The starting design is a 67-residue minibinder that lays its first helix across the β-strands of the chaperone NapD from Enterobacterales, supported by its N-terminal loop and second helix.

Target sequence: MNNEWHVSGLMVQARPEKFPSLIPALLAIPETEIPTQDQQQGKLVVVMQAACSQRLLENIESVRNLDGVLAVSLVYHQQDEQGEVIA

Starting design: MPRISREERARLLINAFARFLKRTGDEDRGVEVARRYFGDPDYRERFLRRLASYDPELAKRVRRRLQ

Predicted starting complex, target first:
């Protein structure tokens, strides 16, 4: 049984003119939030969480495939606090 | 929070915002996120130190505006 929880912080570069459709599409992805953005520079911070790494990777790939997204970079990973085993 | 702890969320946001601000250079956004997400003085100081590791001049300007 898998008792882990996974989290990633992403920086997303996207075409500024696509932000009105992109923001709702990102927020439709489960366990996803957008803490800050800069439409003029085409950048946003996205936080994604998931119950397993496979789901998280699938959701990151769906971000890459959204219309207007030019690049997705991982700007946070936390191994010591992703609780696979917590006493 | 059953998903991630407050501490883990703070660490995530400290790193993500510092990297975001390094790339944008957006001082006003730096002040905004510090006020909005880092009301706790310890987390705010950690954020400012992380930002300074990337851009010491931007961090100094953000810190000055948060006084």
């Amino acid at each position: 049984m898998n008792n882990e929880w996974h989290v990633s912080g992403l920086m997303v570069q996207a075409r500024p003119e696509k932000f009105p459709s992109l923001i709702p599409a990102l927020l439709a992805i489960p366990e996803t939030e957008i803490p800050t953005q800069d439409q003029q520079q085409g950048k946003l911070v996205v936080v994604m969480q998931a119950a397993c790494s496979q789901r998280l990777l699938e959701n990151i790939e769906s971000v890459r495939n959204l219309d207007g997204v030019l690049a997705v970079s991982l700007v946070y990973h936390q191994q010591d606090e992703q609780g696979e085993v917590i006493a | 929070m059953p998903r991630i702890s407050r501490e883990e969320r703070a660490r995530l946001l400290i790193n993500a915002f510092a990297r975001f601000l390094k790339r944008t250079g957006d001082e006003d956004r730096g002040v905004e996120v510090a006020r909005r997400y880092f009301g706790d003085p310890d987390y705010r100081e950690r954020f400012l130190r992380r930002l300074a590791s990337y851009d010491p001049e931007l961090a100094k300007r953000v810190r000055r505006r948060l006084q």

Every structure here is predicted, and every effect reflects the model's scoring of the interface, not a measurement.

At one end of the site, binder residues I4, L12 and N15 cover a patch formed by NapD V7, V47, Q49 and Y76, while binder R3 and R9 pair with target E31 and E33. Further along, binder L13, F17 and Y37 gather around target P35, and binder F20 rests among target M11, T36, Q37, K43, L44 and V45. Each mutant is made from, and compared with, the best design so far, called the working design. Residues below belong to the binder unless assigned to the target.

L12V shortens a leucine in the first helix that lies against target V7, V47 and Y76. The result is a large predicted gain, and the mutant becomes the working design. Valine keeps the same partners, while I4 gains contact with target W5 and a backbone hydrogen bond to target Q49. E8 also reaches target Q78, though F20 leaves target M11. The smaller side chain may let this end of the binder settle closer.

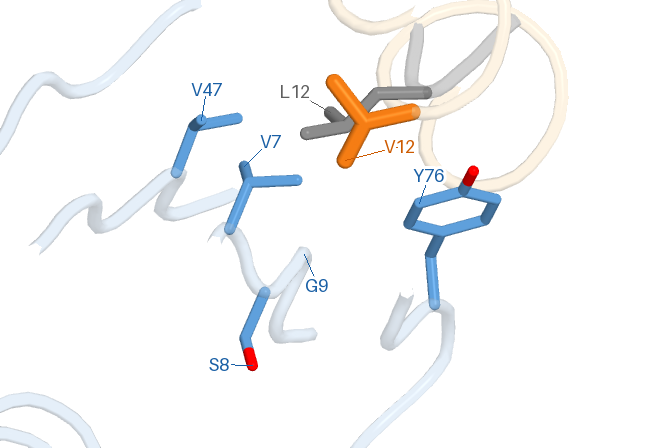
L12V beside target V7, V47 and Y76, with the old side chain gray, the new one orange and target residues blue. Here and below, any dashes link polar atoms that lie close in one sampled model; the text counts only contacts that most of the models share.

P2M replaces a proline in the N-terminal loop that only grazes target W5. By the model, this mutant is far less likely to bind, and it cannot be placed reliably on NapD. So slight a contact hardly explains the effect, but proline restricts the backbone and may help to hold the loop in shape.

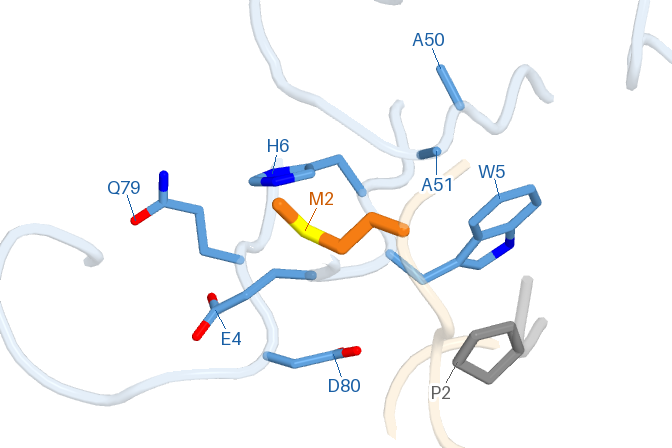
P2M overlaid on the working design's pose, near target E4, W5 and H6.

I4K puts a charge in place of the loop isoleucine that touches target W5, V7 and Q49 and makes the backbone hydrogen bond to that glutamine. The change is predicted to be severely damaging, and no dependable complex emerges. Lysine is probably a poor substitute for a branched hydrocarbon against tryptophan and valine.

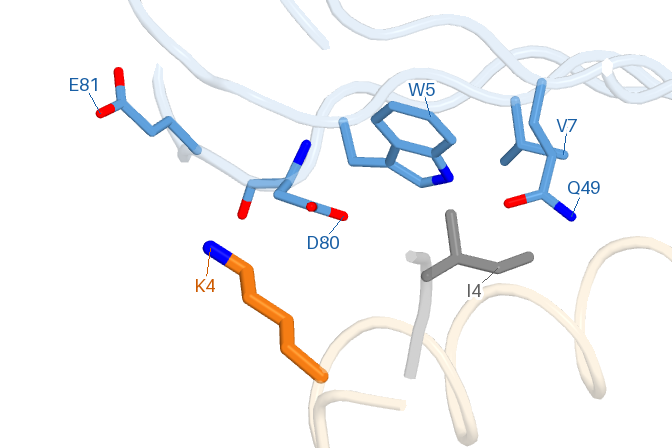
I4K overlaid on the working design's pose, with target W5, V7 and Q49.

R3L exchanges the loop arginine, which leans on target W5 and forms a salt bridge with target E31, for a nonpolar residue. The mutant is far inferior by the score. Leucine merely brushes target Q49, and packing is lost between E8 and target Q78 and between Y37 and target P35. A hydrophobic side chain with little to cover may be ill suited to this position.

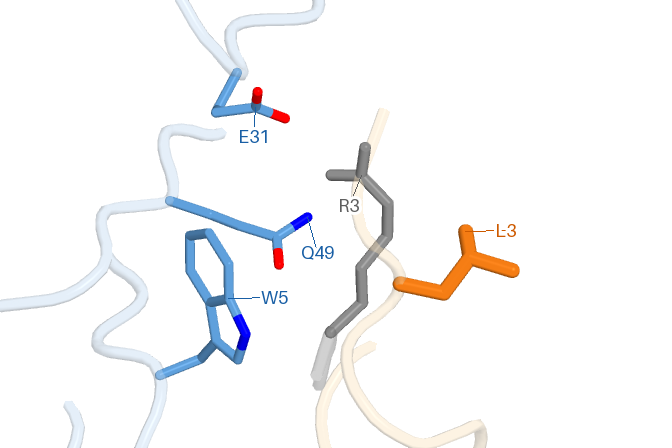
R3L with target W5, E31 and Q49.

P2E places an acid at the proline that lightly touches target W5. A large predicted loss follows, with the binding mode left uncertain. Since methionine and glutamate fare alike despite their different chemistry, the removal of proline is the more plausible cause.

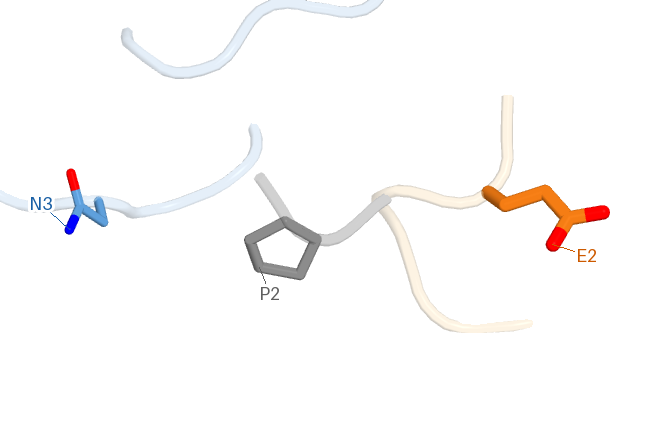
P2E superposed on the working design's pose, near target N3.

E8D, F17K and R29Q are made together. In the first helix, E8 touches target V7, Y76 and Q78 and hydrogen-bonds to that tyrosine, while F17 covers target P35 and T36. From the second helix, R29 hydrogen-bonds to target T36 and the backbone of target Q37. The combination is predicted to be highly damaging and yields no trustworthy placement. Shorter polar side chains may fall short of their partners, and lysine may cover the proline poorly, but these effects cannot be separated.

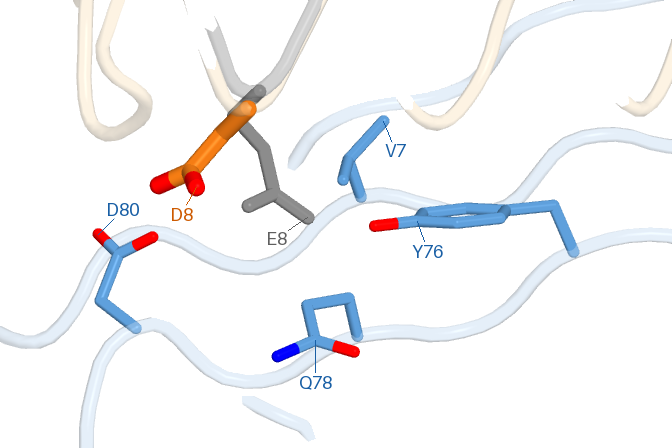
E8D superposed on the working design's pose, with target V7, Y76, Q78 and D80.

F17Y adds a hydroxyl to the ring resting on target P35 and T36. The model rates this mutant much less likely to bind and finds no firm orientation for it. The ring may occupy a snug space that offers the hydroxyl neither room nor a partner.

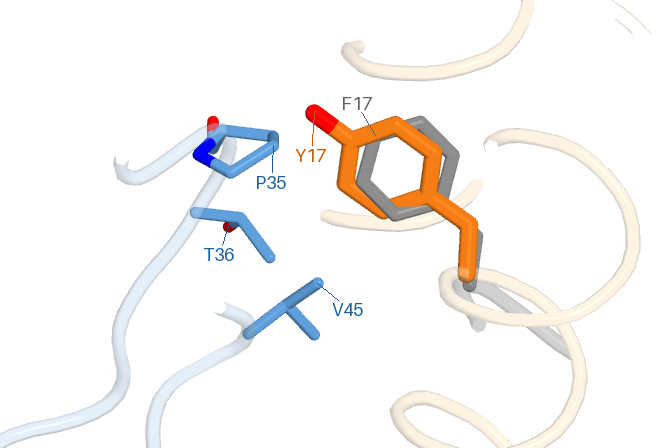
F17Y with target P35, T36 and V45.

E8Y replaces the glutamate that hydrogen-bonds to target Y76 and sits near the similarly charged target D80. By the score, it is markedly inferior. Tyrosine touches and hydrogen-bonds to target Q78 but gives up target V7 and Y76; elsewhere, F20 regains target M11 and T24 loses target K43. The glutamate's contacts seem to outweigh any relief from charge repulsion.

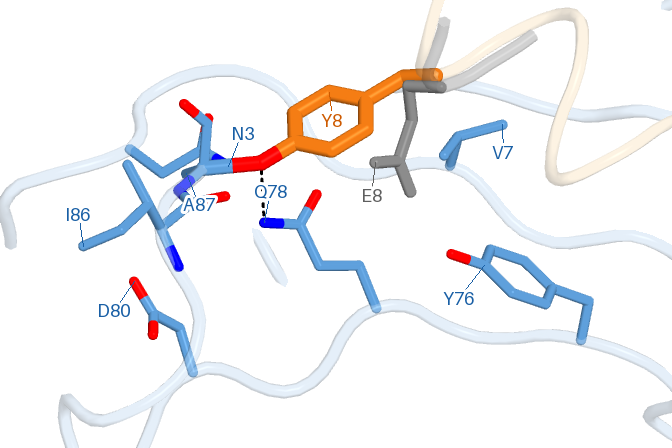
E8Y among target V7, Y76, Q78 and D80.

R29N shortens and neutralizes the arginine that bonds to target T36 and the backbone of target Q37. The predicted loss is large, and the model cannot settle on a complex. Asparagine can donate hydrogen bonds too, but probably cannot span the distance from the second helix.

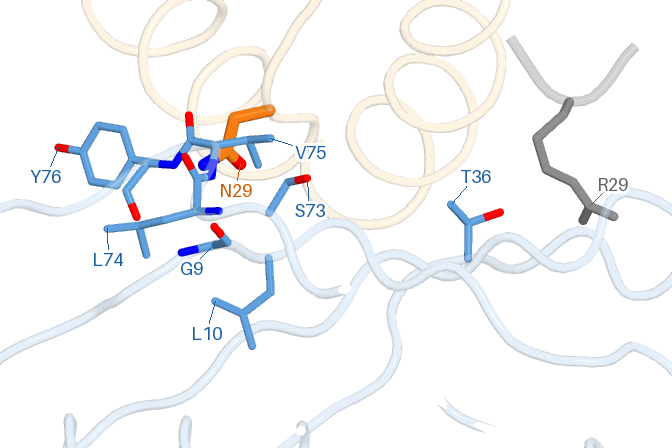
R29N laid onto the working design's pose, with target residues including T36, S73 and V75.

F20S removes a ring in the first helix that contacts target T36, Q37, D38, K43, L44 and V45. This is predicted to be very damaging. No reliable arrangement remains, presumably because serine leaves most of that broad surface uncovered.

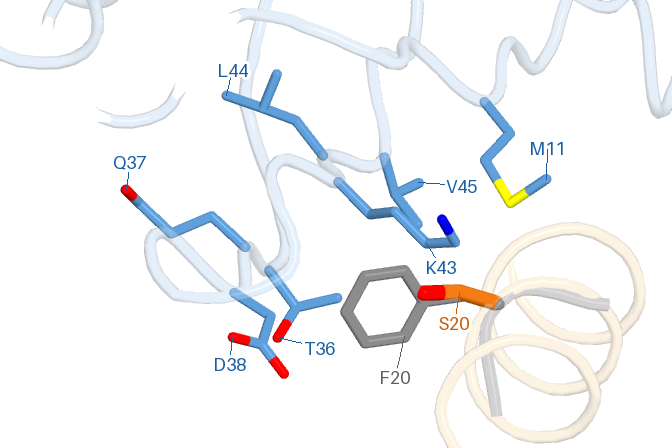
F20S laid onto the working design's pose, among target T36, Q37, D38, K43, L44 and V45.

The next mutant combines M1I, E8F and R29Q. M1 lies against target W5, E8 bonds to target Y76, and R29 bonds to target T36 and Q37. By the model, binding is far less likely, and the binder's position is unresolved. This agrees with the single changes at positions 8 and 29, suggesting lost hydrogen bonds, and says little about M1I itself.

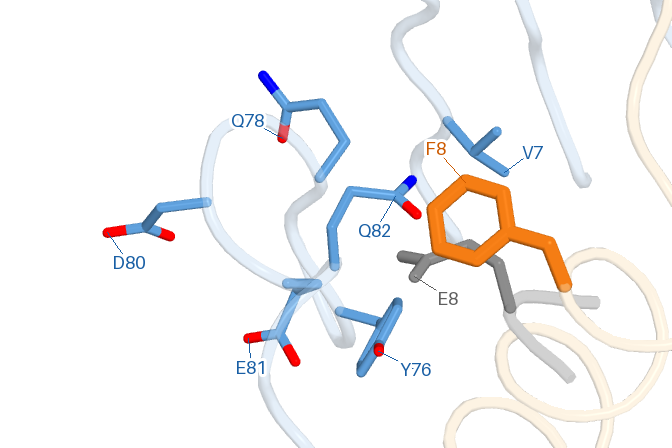
E8F with target V7, Y76, Q78 and D80.

V33L lengthens a second-helix residue that only just reaches target T36. The change is predicted to be advantageous and is carried into the working design. Leucine sits properly against the threonine, although I4 loses contact with target W5. The extra carbon likely fills a small gap at the edge of the interface.

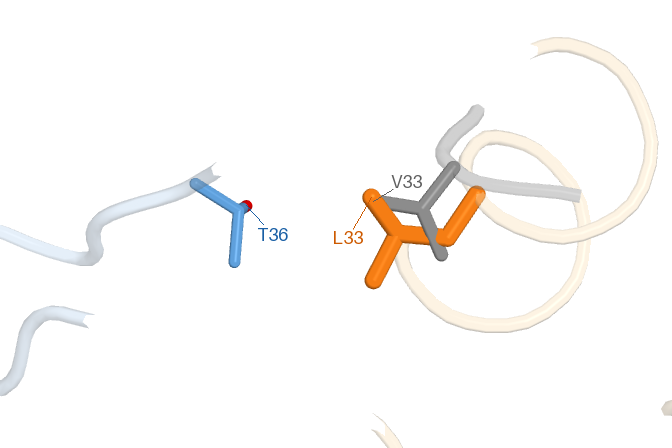
V33L beside target T36.

R3H alters the arginine whose contact is now its salt bridge with target E31. It is predicted to be tolerated, with essentially no difference, so the working design keeps arginine. Histidine hydrogen-bonds to target E31 and rests on target W5, which suggests that a polar residue can serve here without a salt bridge.

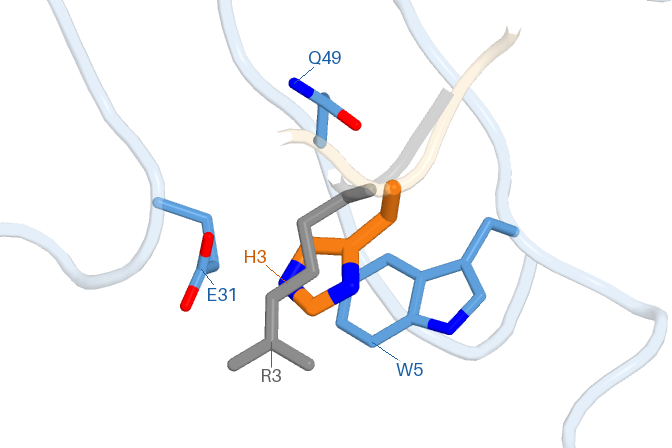
R3H with target W5, E31 and Q49.

L13R, F17V and Y37I alter residues that all touch target P35. F17 now also meets target T36 and V45, and Y37, in the second helix, hydrogen-bonds to the proline's backbone. Together they bring a large predicted loss. R13 only skims target E33 and V47, V17 scarcely reaches the proline, and I37 touches it without the hydrogen bond. Although I4 regains target W5, the thinner cover around the proline probably dominates.

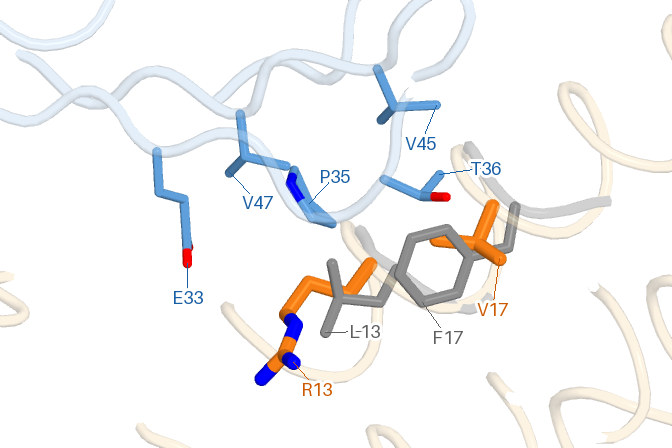
F17V and L13R with target E33, P35, T36, V45 and V47.

R9K, F20I and R29N change, respectively, the salt-bridge partner of target E33, the ring between target T36 and V45, and the arginine bonded to target T36 and Q37. The mutant is greatly inferior by the score and has no credible placement. R29N was already costly alone, so the roles of lysine and isoleucine remain open.

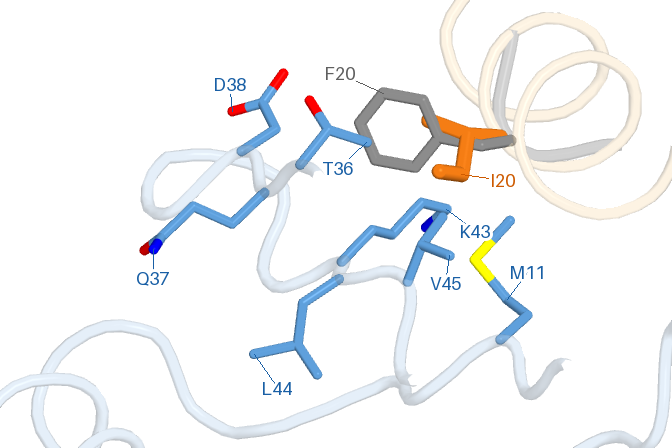
F20I overlaid on the working design's pose, among target M11, T36, Q37, K43 and V45.

R9N, N15Y and F20W all fall in the first helix, where R9 pairs with target E33, N15 touches target Y76, and F20 spans its broad patch. The set is predicted to be strongly damaging, and the complex is poorly defined. The missing charge or crowding by the larger rings could be responsible.

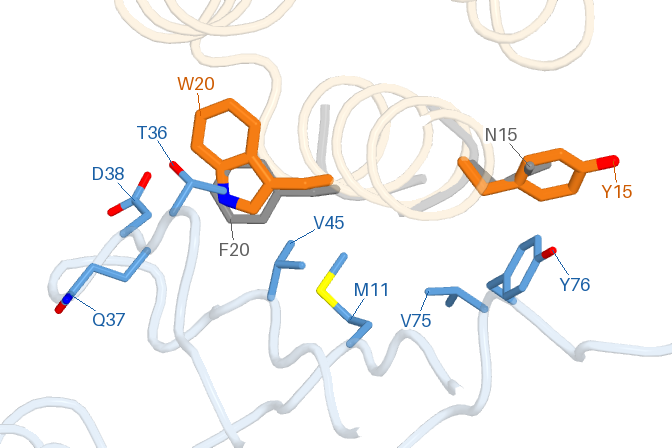
F20W and N15Y overlaid on the working design's pose, with target M11, T36, V45, V75 and Y76.

R9P, F17L and R19M replace the partner of target E33, the ring on target P35, T36 and V45, and a first-helix arginine lying over target M11 and V75. The model finds this mutant much less likely to bind. M19 keeps the arginine's contacts, but L17 loses target P35 and P9 only grazes target V7. R3 also parts from target E31, and I4 from target V7 and Q49. Besides removing a salt bridge, proline may distort the helix and displace the preceding loop.

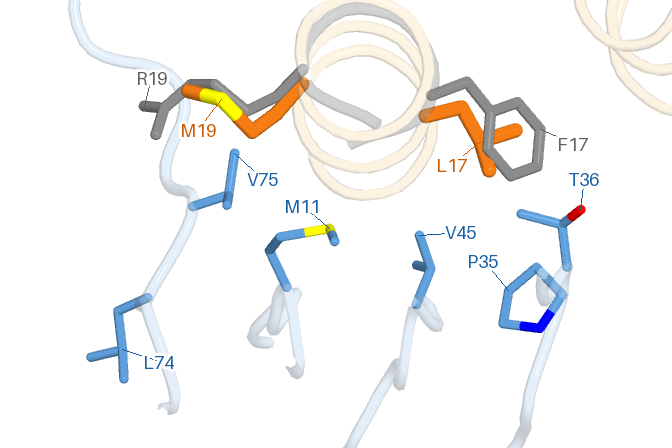
F17L and R19M with target M11, P35, T36, V45 and V75.

R3S, R19F and R23E replace three arginines: R3 pairs with target E31, R19 lies over target M11 and V75, and R23, a helical turn later, touches target M11 and K43. The mutant is superior by the score, and all three changes enter the working design. S3 lightly touches target W5 and Q49, F19 adds target S73 to the arginine's contacts, and E23 keeps the same neighbors. The ring plausibly suits the methionine and valine, and an acid may sit more comfortably beside the lysine, though no salt bridge is seen. No single change can be given the credit.

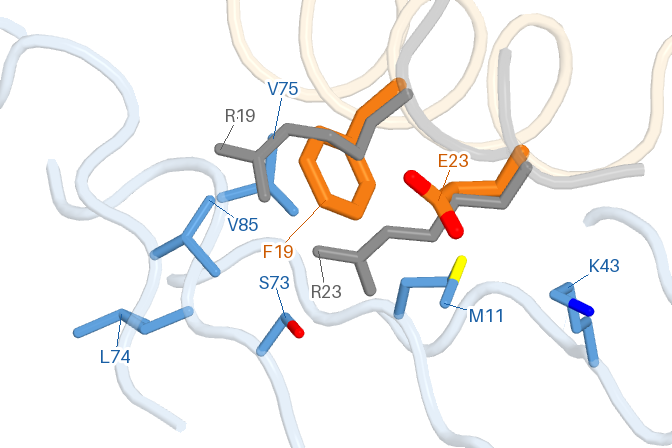
R19F and R23E with target M11, K43, S73 and V75.

A16E enlarges a first-helix alanine that makes faint contact with target V45 and V75. The outcome is a predicted loss, milder than the others, and alanine is retained. Glutamate presses against target G9, L10, V45 and V75, while E8 loses target V7 and both R11 and N15 lose target Y76. A charged group wedged against this nonpolar surface probably shifts the helix.

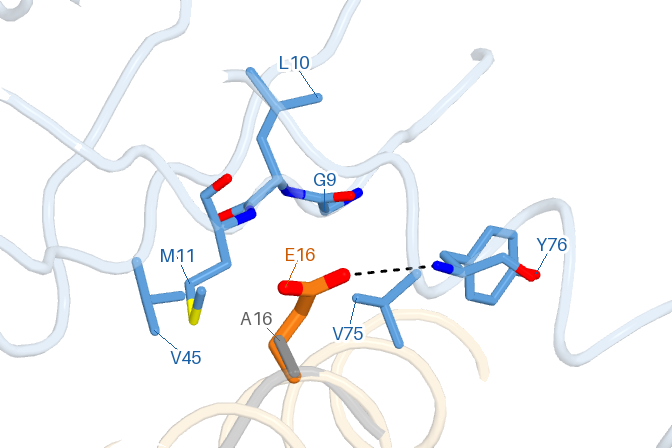
A16E among target G9, L10, V45 and V75.

The best design overall carries R3S, L12V, R19F, R23E and V33L. It is far superior to the start by the score, and its interface is predicted with confidence.

Final design: MPSISREERARVLINAFAFFLKETGDEDRGVELARRYFGDPDYRERFLRRLASYDPELAKRVRRRLQ

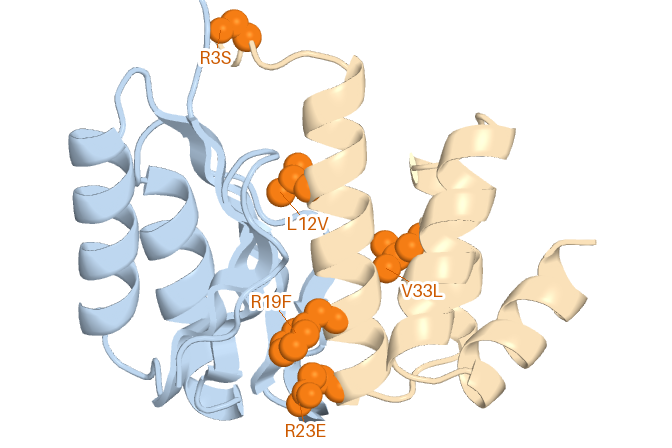
The whole final complex, with the target pale blue, the binder pale orange and side chains that differ from the start as orange spheres.

Against NapD, the predictions favor a helix with a closely fitted hydrophobic face. I4 and a compact V12 cover the region around target V7, a small A16 lies over the strands, L13 and F17 cover target P35, and F20 fills the surface between target T36 and V45. Leucine at position 33 extends the packing onto target T36. Around this core, the model prefers polar side chains long enough to reach their partners, notably E8 for target Y76 and R29 for target T36 and Q37. Support for L13, for R9 at target E33, for Y37 at target P35, and for F19 and E23 near target M11 comes only from combined changes.

Position 3 appears to accept several polar residues, but not leucine. The predictions also argue against replacing P2, putting charge at position 4 or 16, adding a hydroxyl to F17, trading E8 for a ring, and cutting back F20 or R29.